Client: The target is a carrier domain-containing protein from Nocardia, possibly just one domain of it: MTQSTEIDADIRDAMVDIVAGVLELDAAEISWNGDFREDYDADSLQGIQILAALERRFGIIISPERLPEMVTLASTYALVLEALAEAGGGNGAR

The starting design is an 87-residue minibinder: PWDFPGDMARILEKLMKKYEKSGGEDEEEIEEAIWTIEKIMMLLELLISKTPDPPARLELKKYAKLVKKLFKSLKKKYKKAKKKKKR

Folding the sequences together gives this model.
């Protein structure tokens, strides 16, 4: 029973593609816990670009005040999941 | 950590350079720029509301005006790019 803590591979892979594209790196160059700014020399425009691209890809809204939390793929994944839950958790009317 | 208030001038400079350098007709690049600028507009509104120092707040408001002008320009460019791709 049983898949209570898996990372969603489809979301992860899409995030990797977005981040790699914005940072102009190969997907293989980006580690899950690599720091966008310190390890990959991302600037603040690229951080905003990643946020916007995630919103487009997943159909979600992430407040820009959450940008300080977007430090790594791992922390960004948590934001995407939270935003997806808010959008999808409205599944509704229940 | 991200330094959005201190980086705003550089952000706008880079964005304007991308806008000029694109040659202006890749629909997807323009659309990405528009989405990015919408987030920058929201971020500037947030930073203005959280910045108590009057000179710094005034500078942020100047950036918000520039970003709004760029947004309008890019939307026009986006519409032109869509029409050219549908020839």
């Amino acid at each position: 029973m049983t898949q209570s803590t898996e990372i969603d591979a489809d979301i992860r892979d899409a995030m990797v593609d977005i981040v790699a594209g914005v940072l102009e790196l190969d997907a293989a160059e980006i580690s899950w816990n690599g720091d966008f700014r310190e390890d990959y020399d991302a600037d603040s425009l690229q951080g905003i670009q990643i946020l916007a691209a995630l919103e487009r890809r997943f159909g979600i809204i992430i407040s820009p005040e959450r940008l300080p939390e977007m430090v790594t793929l791992a922390s960004t994944y948590a934001l995407v999941l939270e935003a997806l839950a808010e959008a999808g958790g409205g599944n509704g009317a229940r | 950590p991200w330094d959005f208030p201190g980086d705003m001038a550089r952000i706008l400079e880079k964005l304007m350079k991308k806008y000029e350098k694109s040659g202006g007709e890749d629909e997807e690049e323009i659309e990405e720029a528009i989405w990015t600028i919408e987030k920058i507009m929201m971020l500037l509104e947030l930073l203005i509301s959280k910045t108590p120092d009057p000179p710094a707040r005034l500078e942020l408001k100047k950036y918000a005006k520039l970003v709004k002008k760029l947004f309008k320009s890019l939307k026009k460019k986006y519409k032109k790019a869509k029409k050219k791709k549908k020839r």

Where do they meet?

Consultant: The target's site is mostly helical, with hydrophobic L45, I48, P64 and L67 among charged R37, D43, E55, R56 and E65. The binder covers it with its opening loop and first two helices. All structures and outcomes here are computed predictions, and none has been confirmed by experiment.

Client: The first mutant has E32Q and M42R in binder helix 2, where E32 grazes target R56 and M42 rests on target P64. Is the pair predicted to benefit binding?

Consultant: Yes, it is, and this mutant becomes the template, the design that further substitutions build on. Q32 lies against target A53 and hydrogen-bonds to R56, while R42 only brushes P64. Binder E28 gains a salt bridge to target R56, and binder K39 stops packing against target E55. Better engagement of R56 may explain the gain, but neither substitution can be credited alone.

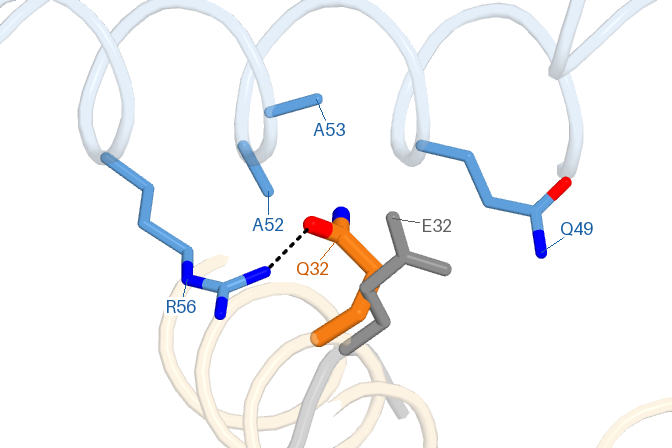
Binder E32Q is shown near target Q49, A52, A53 and R56, with the old side chain gray, the new one orange and target residues blue. Each close-up shows one of several predicted models, with close polar atoms joined by dashes; a bond that most other predictions lack is treated as absent in the text.

Client: T36, in binder helix 2, touches target Q49. True or false: T36M is predicted to bind less tightly than the template.

Consultant: True, so T36 stays. M36 reaches target L45 and I48 as well as Q49, and binder K39 packs against target E55 again. These added contacts do not explain the decline.

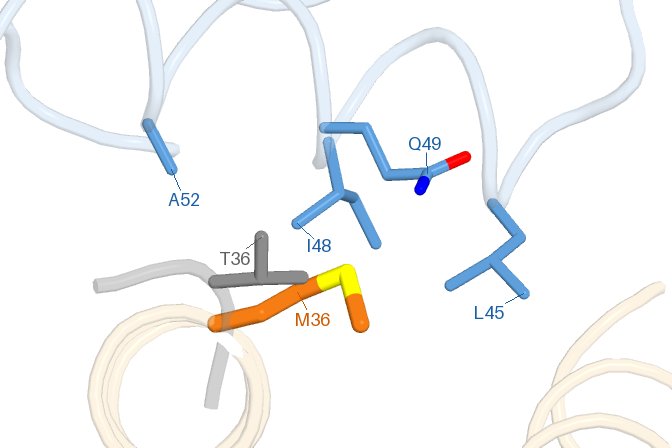
Binder T36M is shown with target L45, I48, Q49 and A52.

Client: Next door, binder W35 lies against target E55 and R56. After W35Y, how well does it bind?

Consultant: Better than before, by prediction, and Y35 joins the template. It keeps the contact with R56 and gives up E55. A smaller aromatic ring may fit this charged edge more comfortably while still offering the arginine a flat face.

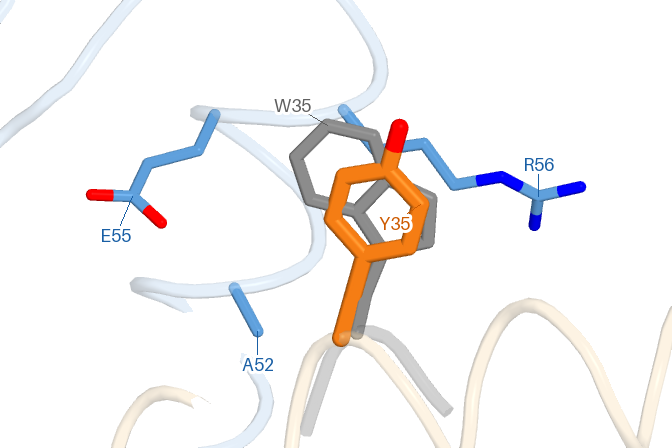
Binder W35Y is shown with target A52, E55 and R56.

Client: R87, the binder's last residue, has no lasting contact with the target. Would R87N make it hold more firmly?

Consultant: No, the predicted hold is about the same, and the template keeps R87. N87 also makes no stable contact, which probably explains the indifference.

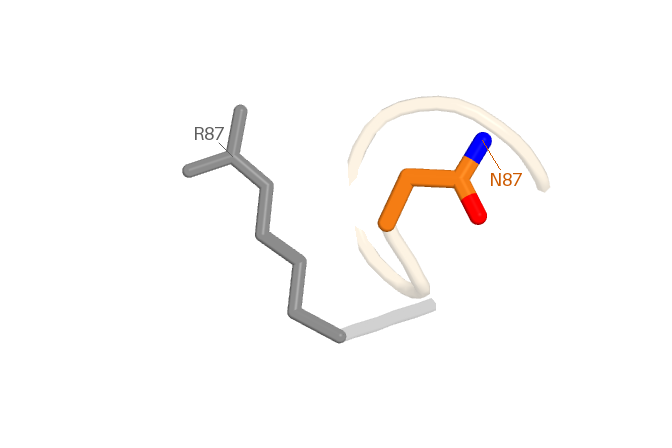
Binder R87N is shown with the old binder overlaid on the new pose and no target residue near enough to draw.

Client: Binder Y35 rests on target R56. If Y35H were the only difference from the template, would binding remain the same?

Consultant: No, it is expected to decrease, so Y35 stays. H35 touches target A52, E55 and R56 and hydrogen-bonds to E55, and binder K50 pairs with target E65. However, binder E28 loses its bridge to R56, and binder Q32 leaves target A53. Tyrosine may support those neighboring contacts better.

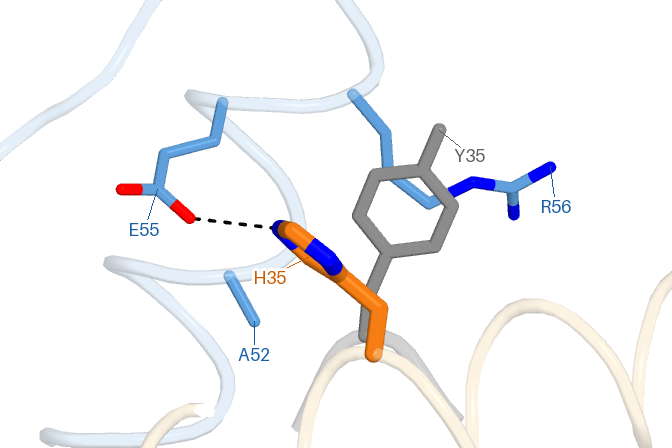
Binder Y35H is shown with target A52, E55 and R56.

Client: D7, in binder helix 1, touches and hydrogen-bonds to target S44, while binder Y35 covers target R56. Can D7E with Y35N be regarded as beneficial?

Consultant: No, the pair is predicted to be strongly detrimental and is dropped. E7 keeps S44, also bonds to its backbone, and bridges to target R37, while binder K18 bonds to target Q49. But N35 hardly reaches target A52 or R56, binder E28 and Q32 lose their links to R56, and Q32 leaves target A53. Removing the ring plausibly loosens this patch, though D7E may share the blame.

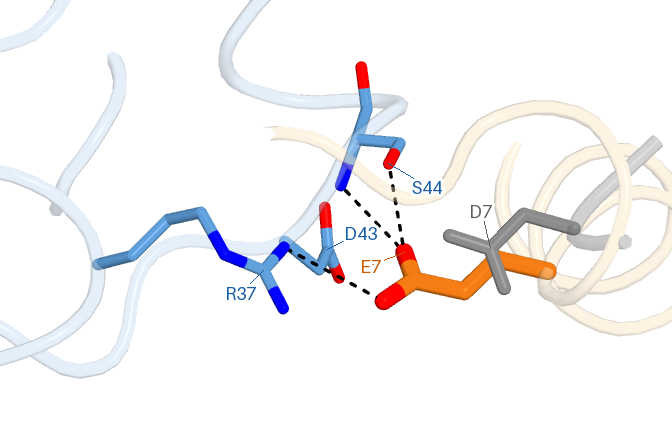
Binder D7E is shown with target R37, D43 and S44.

Client: W2, in the binder's opening loop, nestles among target R37, A42, D43, S44 and G47 and hydrogen-bonds to the backbone of L67 and M70. True or false: W2Q binds less tightly.

Consultant: True, far less tightly in the prediction, so W2 remains. Q2 merely skims R37 and S44, and binder F4 loses target S44, I48 and L67, although binder K50 gains a bridge to target E65. The large indole probably anchors the loop and positions F4.

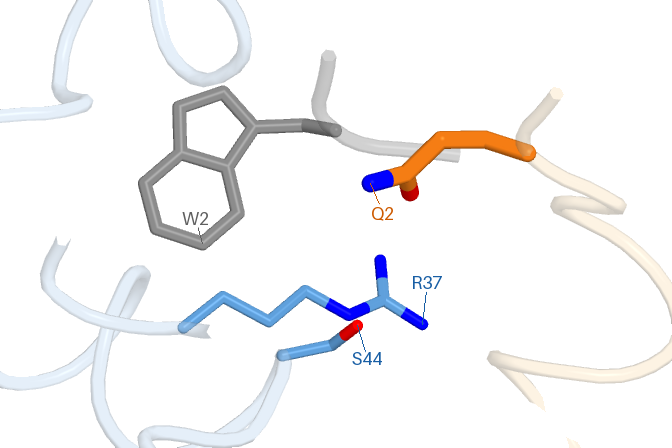
Binder W2Q is shown near target R37 and S44, with the old binder overlaid on the new pose.

Client: E28, in binder helix 2, forms a salt bridge with target R56. How does binding fare after E28Q?

Consultant: It is predicted to be much weaker, and E28 is retained. Q28 finds no steady partner, and binder Q32 slips off target A53. Since glutamine is nearly the same size as glutamate, the missing charge is the likely cause.

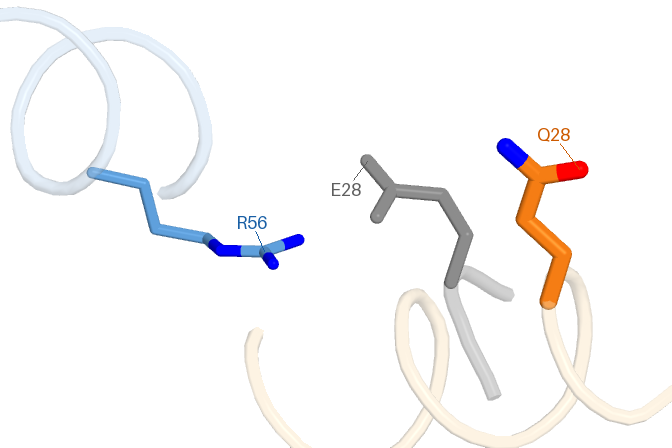
Binder E28Q is shown with target R56.

Client: K14, in binder helix 1, bridges to target D43 and leans on L45. With K14M, would the binder hold on more firmly?

Consultant: No, the modelled hold is far weaker, so K14 stays. M14 still touches L45 but cannot form the salt bridge, suggesting that lysine's charged tip is what matters here.

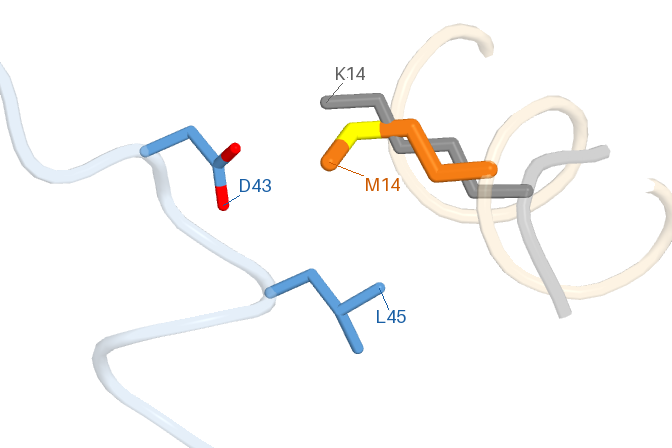
Binder K14M is shown with target D43 and L45.

Client: K39, in binder helix 2, touches target I48, L51 and P64, bridges to E55 and hydrogen-bonds to the I62 backbone. Would K39M alone leave binding unchanged?

Consultant: No, predicted binding increases, and M39 enters the template. It packs against target I48, L51, A52, E55 and P64, while binder R42 takes over both the E55 bridge and the I62 bond. Methionine probably suits this largely nonpolar patch and, unlike at binder position 14, a neighbor replaces the lysine's polar contacts.

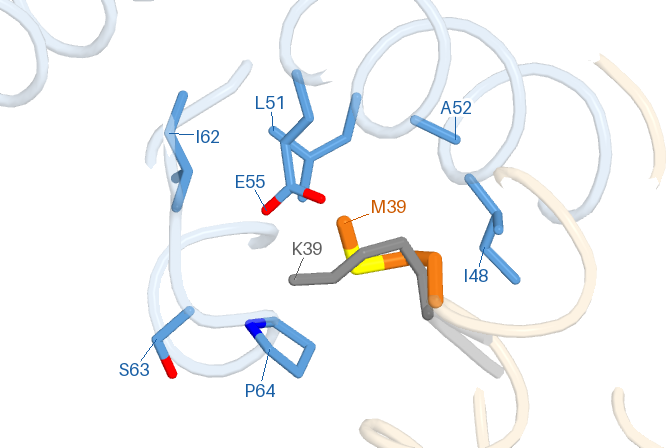
Binder K39M is shown with target I48, L51, A52, E55, I62 and P64.

Client: Binder F4, in the loop, sits on target S44, I48 and L67. Binder Q32 touches target A53 and R56 and hydrogen-bonds to the latter. Are F4V and Q32M together beneficial?

Consultant: No, they are predicted to be detrimental, and neither is kept. V4 reaches only I48, while M32 keeps the packing without the hydrogen bond. Binder W2 gains target L67 and P68, but binder E28 loses R56 and binder L43 loses L67. Either the smaller loop residue or the thinner polar network around R56 could be responsible.

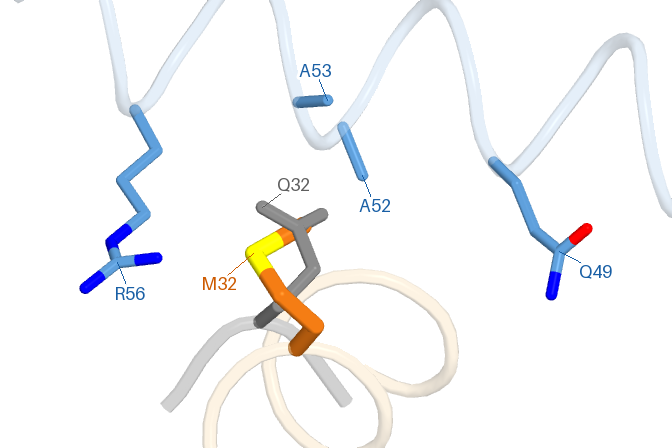
Binder Q32M is shown with target Q49, A52, A53 and R56.

Client: I11, in binder helix 1, contacts target S44 and L45. True or false: I11T binds less tightly than the template.

Consultant: True, computed binding is weaker, and the template is unchanged. T11 touches only L45. Binder K14, Q32 and L43 lose their packing on target L45, R56 and L67, respectively, though binder W2 gains L67. In this setting, the smaller, more polar threonine may leave the L45 patch less well covered.

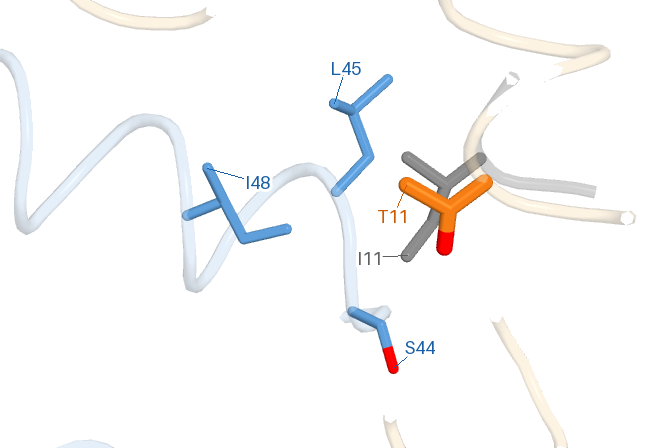
Binder I11T is shown with target S44, L45 and I48.

Client: Binder F4 touches target S44, I48 and L67, binder D7 bonds to S44, and binder M39 covers target I48, L51, A52, E55 and P64. After F4Y, D7Q and M39W, how well does the mutant bind?

Consultant: Far less well, according to the prediction, so none is adopted. Y4 adds a bond to the S44 backbone, while Q7 touches S44 without bonding. W39 adds target L67 and hydrogen bonds to E55 and the I62 backbone. Among other shifts, binder W2 loses its bond to the L67 backbone. Crowding by W39 or the lost bonds might outweigh the gains, but the causes cannot be separated.

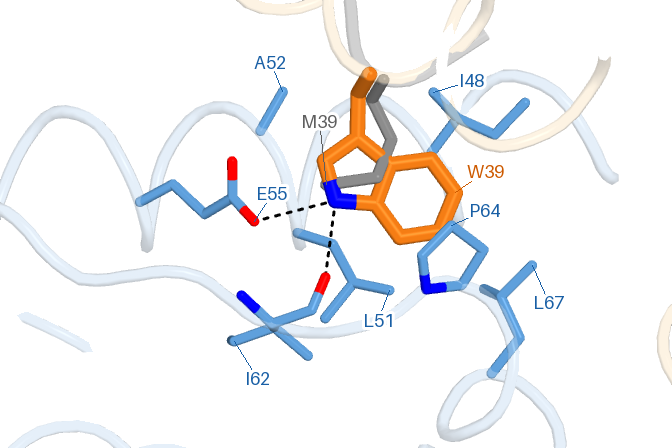
Binder M39W is shown with target I48, L51, A52, E55, I62, P64 and L67.

Client: Y19, in binder helix 1, makes no stable target contact. In helix 2, R42 engages target E55, I62 and P64, and L43 rests on target I48, P64 and L67. Would Y19H, R42D and L43V give a firmer hold?

Consultant: No, a looser one is predicted, and the template stands. H19 remains uninvolved, D42 keeps only P64, and V43 scarcely reaches leucine's partners. Binder L46 gains P64, while binder M39 loses target A52. Reversing the charge near E55 and shortening the hydrophobic side chain are both plausible costs.

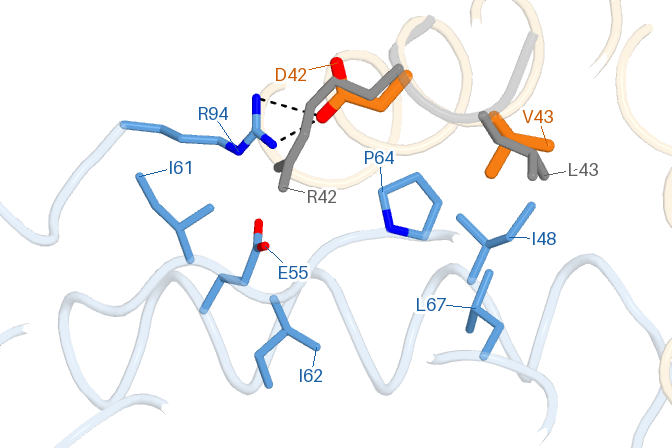
Binder R42D and L43V are shown with target residues including I48, E55, I62, P64 and L67.

Client: Binder P1 makes a backbone hydrogen bond to target R37, binder F4 touches target S44, I48 and L67, and binder I11 meets target S44 and L45. With P1Q, F4Y and I11Y, would binding stay the same?

Consultant: No, it is expected to fall, and the mutant is set aside. Q1 keeps the backbone bond, but Y4 loses I48 and Y11 loses S44. Binder W2 loses its bond to the target M70 backbone, and binder K14 and L43 lose some packing. The bulkier side chains may disturb the fit, though no single substitution is isolated.

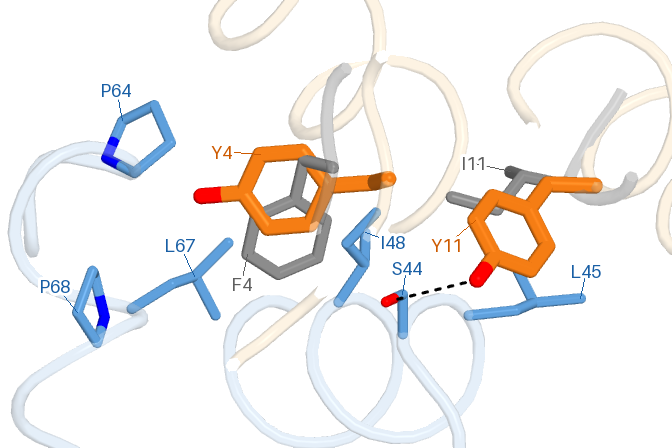
Binder F4Y and I11Y are shown with target S44, L45, I48, P64, L67 and P68.

Client: Binder P1 and I11 have those same contacts, and L15, in binder helix 1, touches target L45. Can P1S, I11T and L15F be regarded as beneficial?

Consultant: Yes, they improve predicted binding, and all are carried forward. S1 keeps the bond to target R37, and T11 and F15 both touch L45. Binder W2 gains packing on target L67 and M70, while binder K14, Q32 and L43 each lose some. Since I11T alone is unfavorable, one or both companions apparently compensate. Perhaps the larger F15 complements the smaller T11 over L45, but P1S may contribute too.

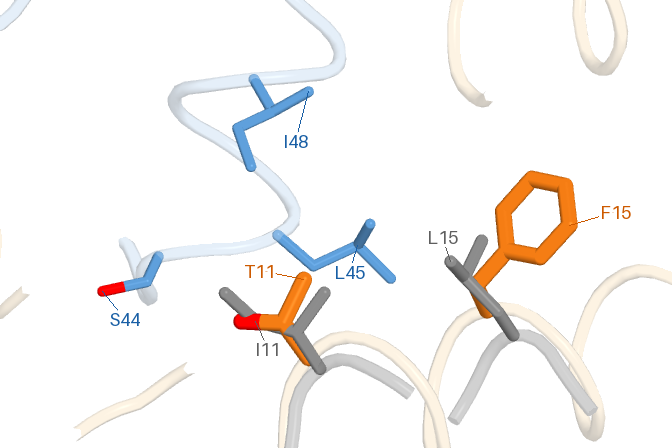
Binder I11T and L15F are shown with target S44, L45 and I48.

Client: Which design is best overall?

Consultant: This last one, which is predicted to bind far better than the start and has a confidently modelled interface. It carries P1S, I11T, L15F, E32Q, W35Y, K39M and M42R: SWDFPGDMARTLEKFMKKYEKSGGEDEEEIEQAIYTIEMIMRLLELLISKTPDPPARLELKKYAKLVKKLFKSLKKKYKKAKKKKKR

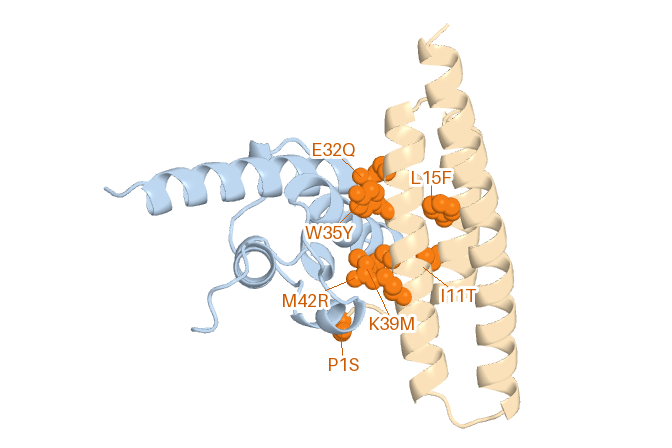
The final complex is shown with the target pale blue, the binder pale orange and side chains that differ from the start as orange spheres.

Client: So what does this target want from a binder?

Consultant: The predictions favor a fitted hydrophobic center flanked by complementary charges. The clearest anchors are binder W2, tucked between target R37, S44 and L67, positive K14 opposite target D43, and negative E28 opposite target R56. They also favor binder Y35 against R56 and a flexible, nonpolar M39 over target I48 and L51. With less certainty, because the evidence comes from combined substitutions, they favor binder F4 and L43 for packing, T11 together with F15 over target L45, and binder D7, Q32 and R42 as polar residues facing target S44, R56 and E55.

They argue against trading W2 for a smaller polar residue, neutralizing K14 or E28, putting histidine or probably asparagine at binder position 35, placing methionine at 36, or making I11T alone. Extra contacts do not reliably improve predicted binding, so judge each substitution also by what its neighbors gain or lose.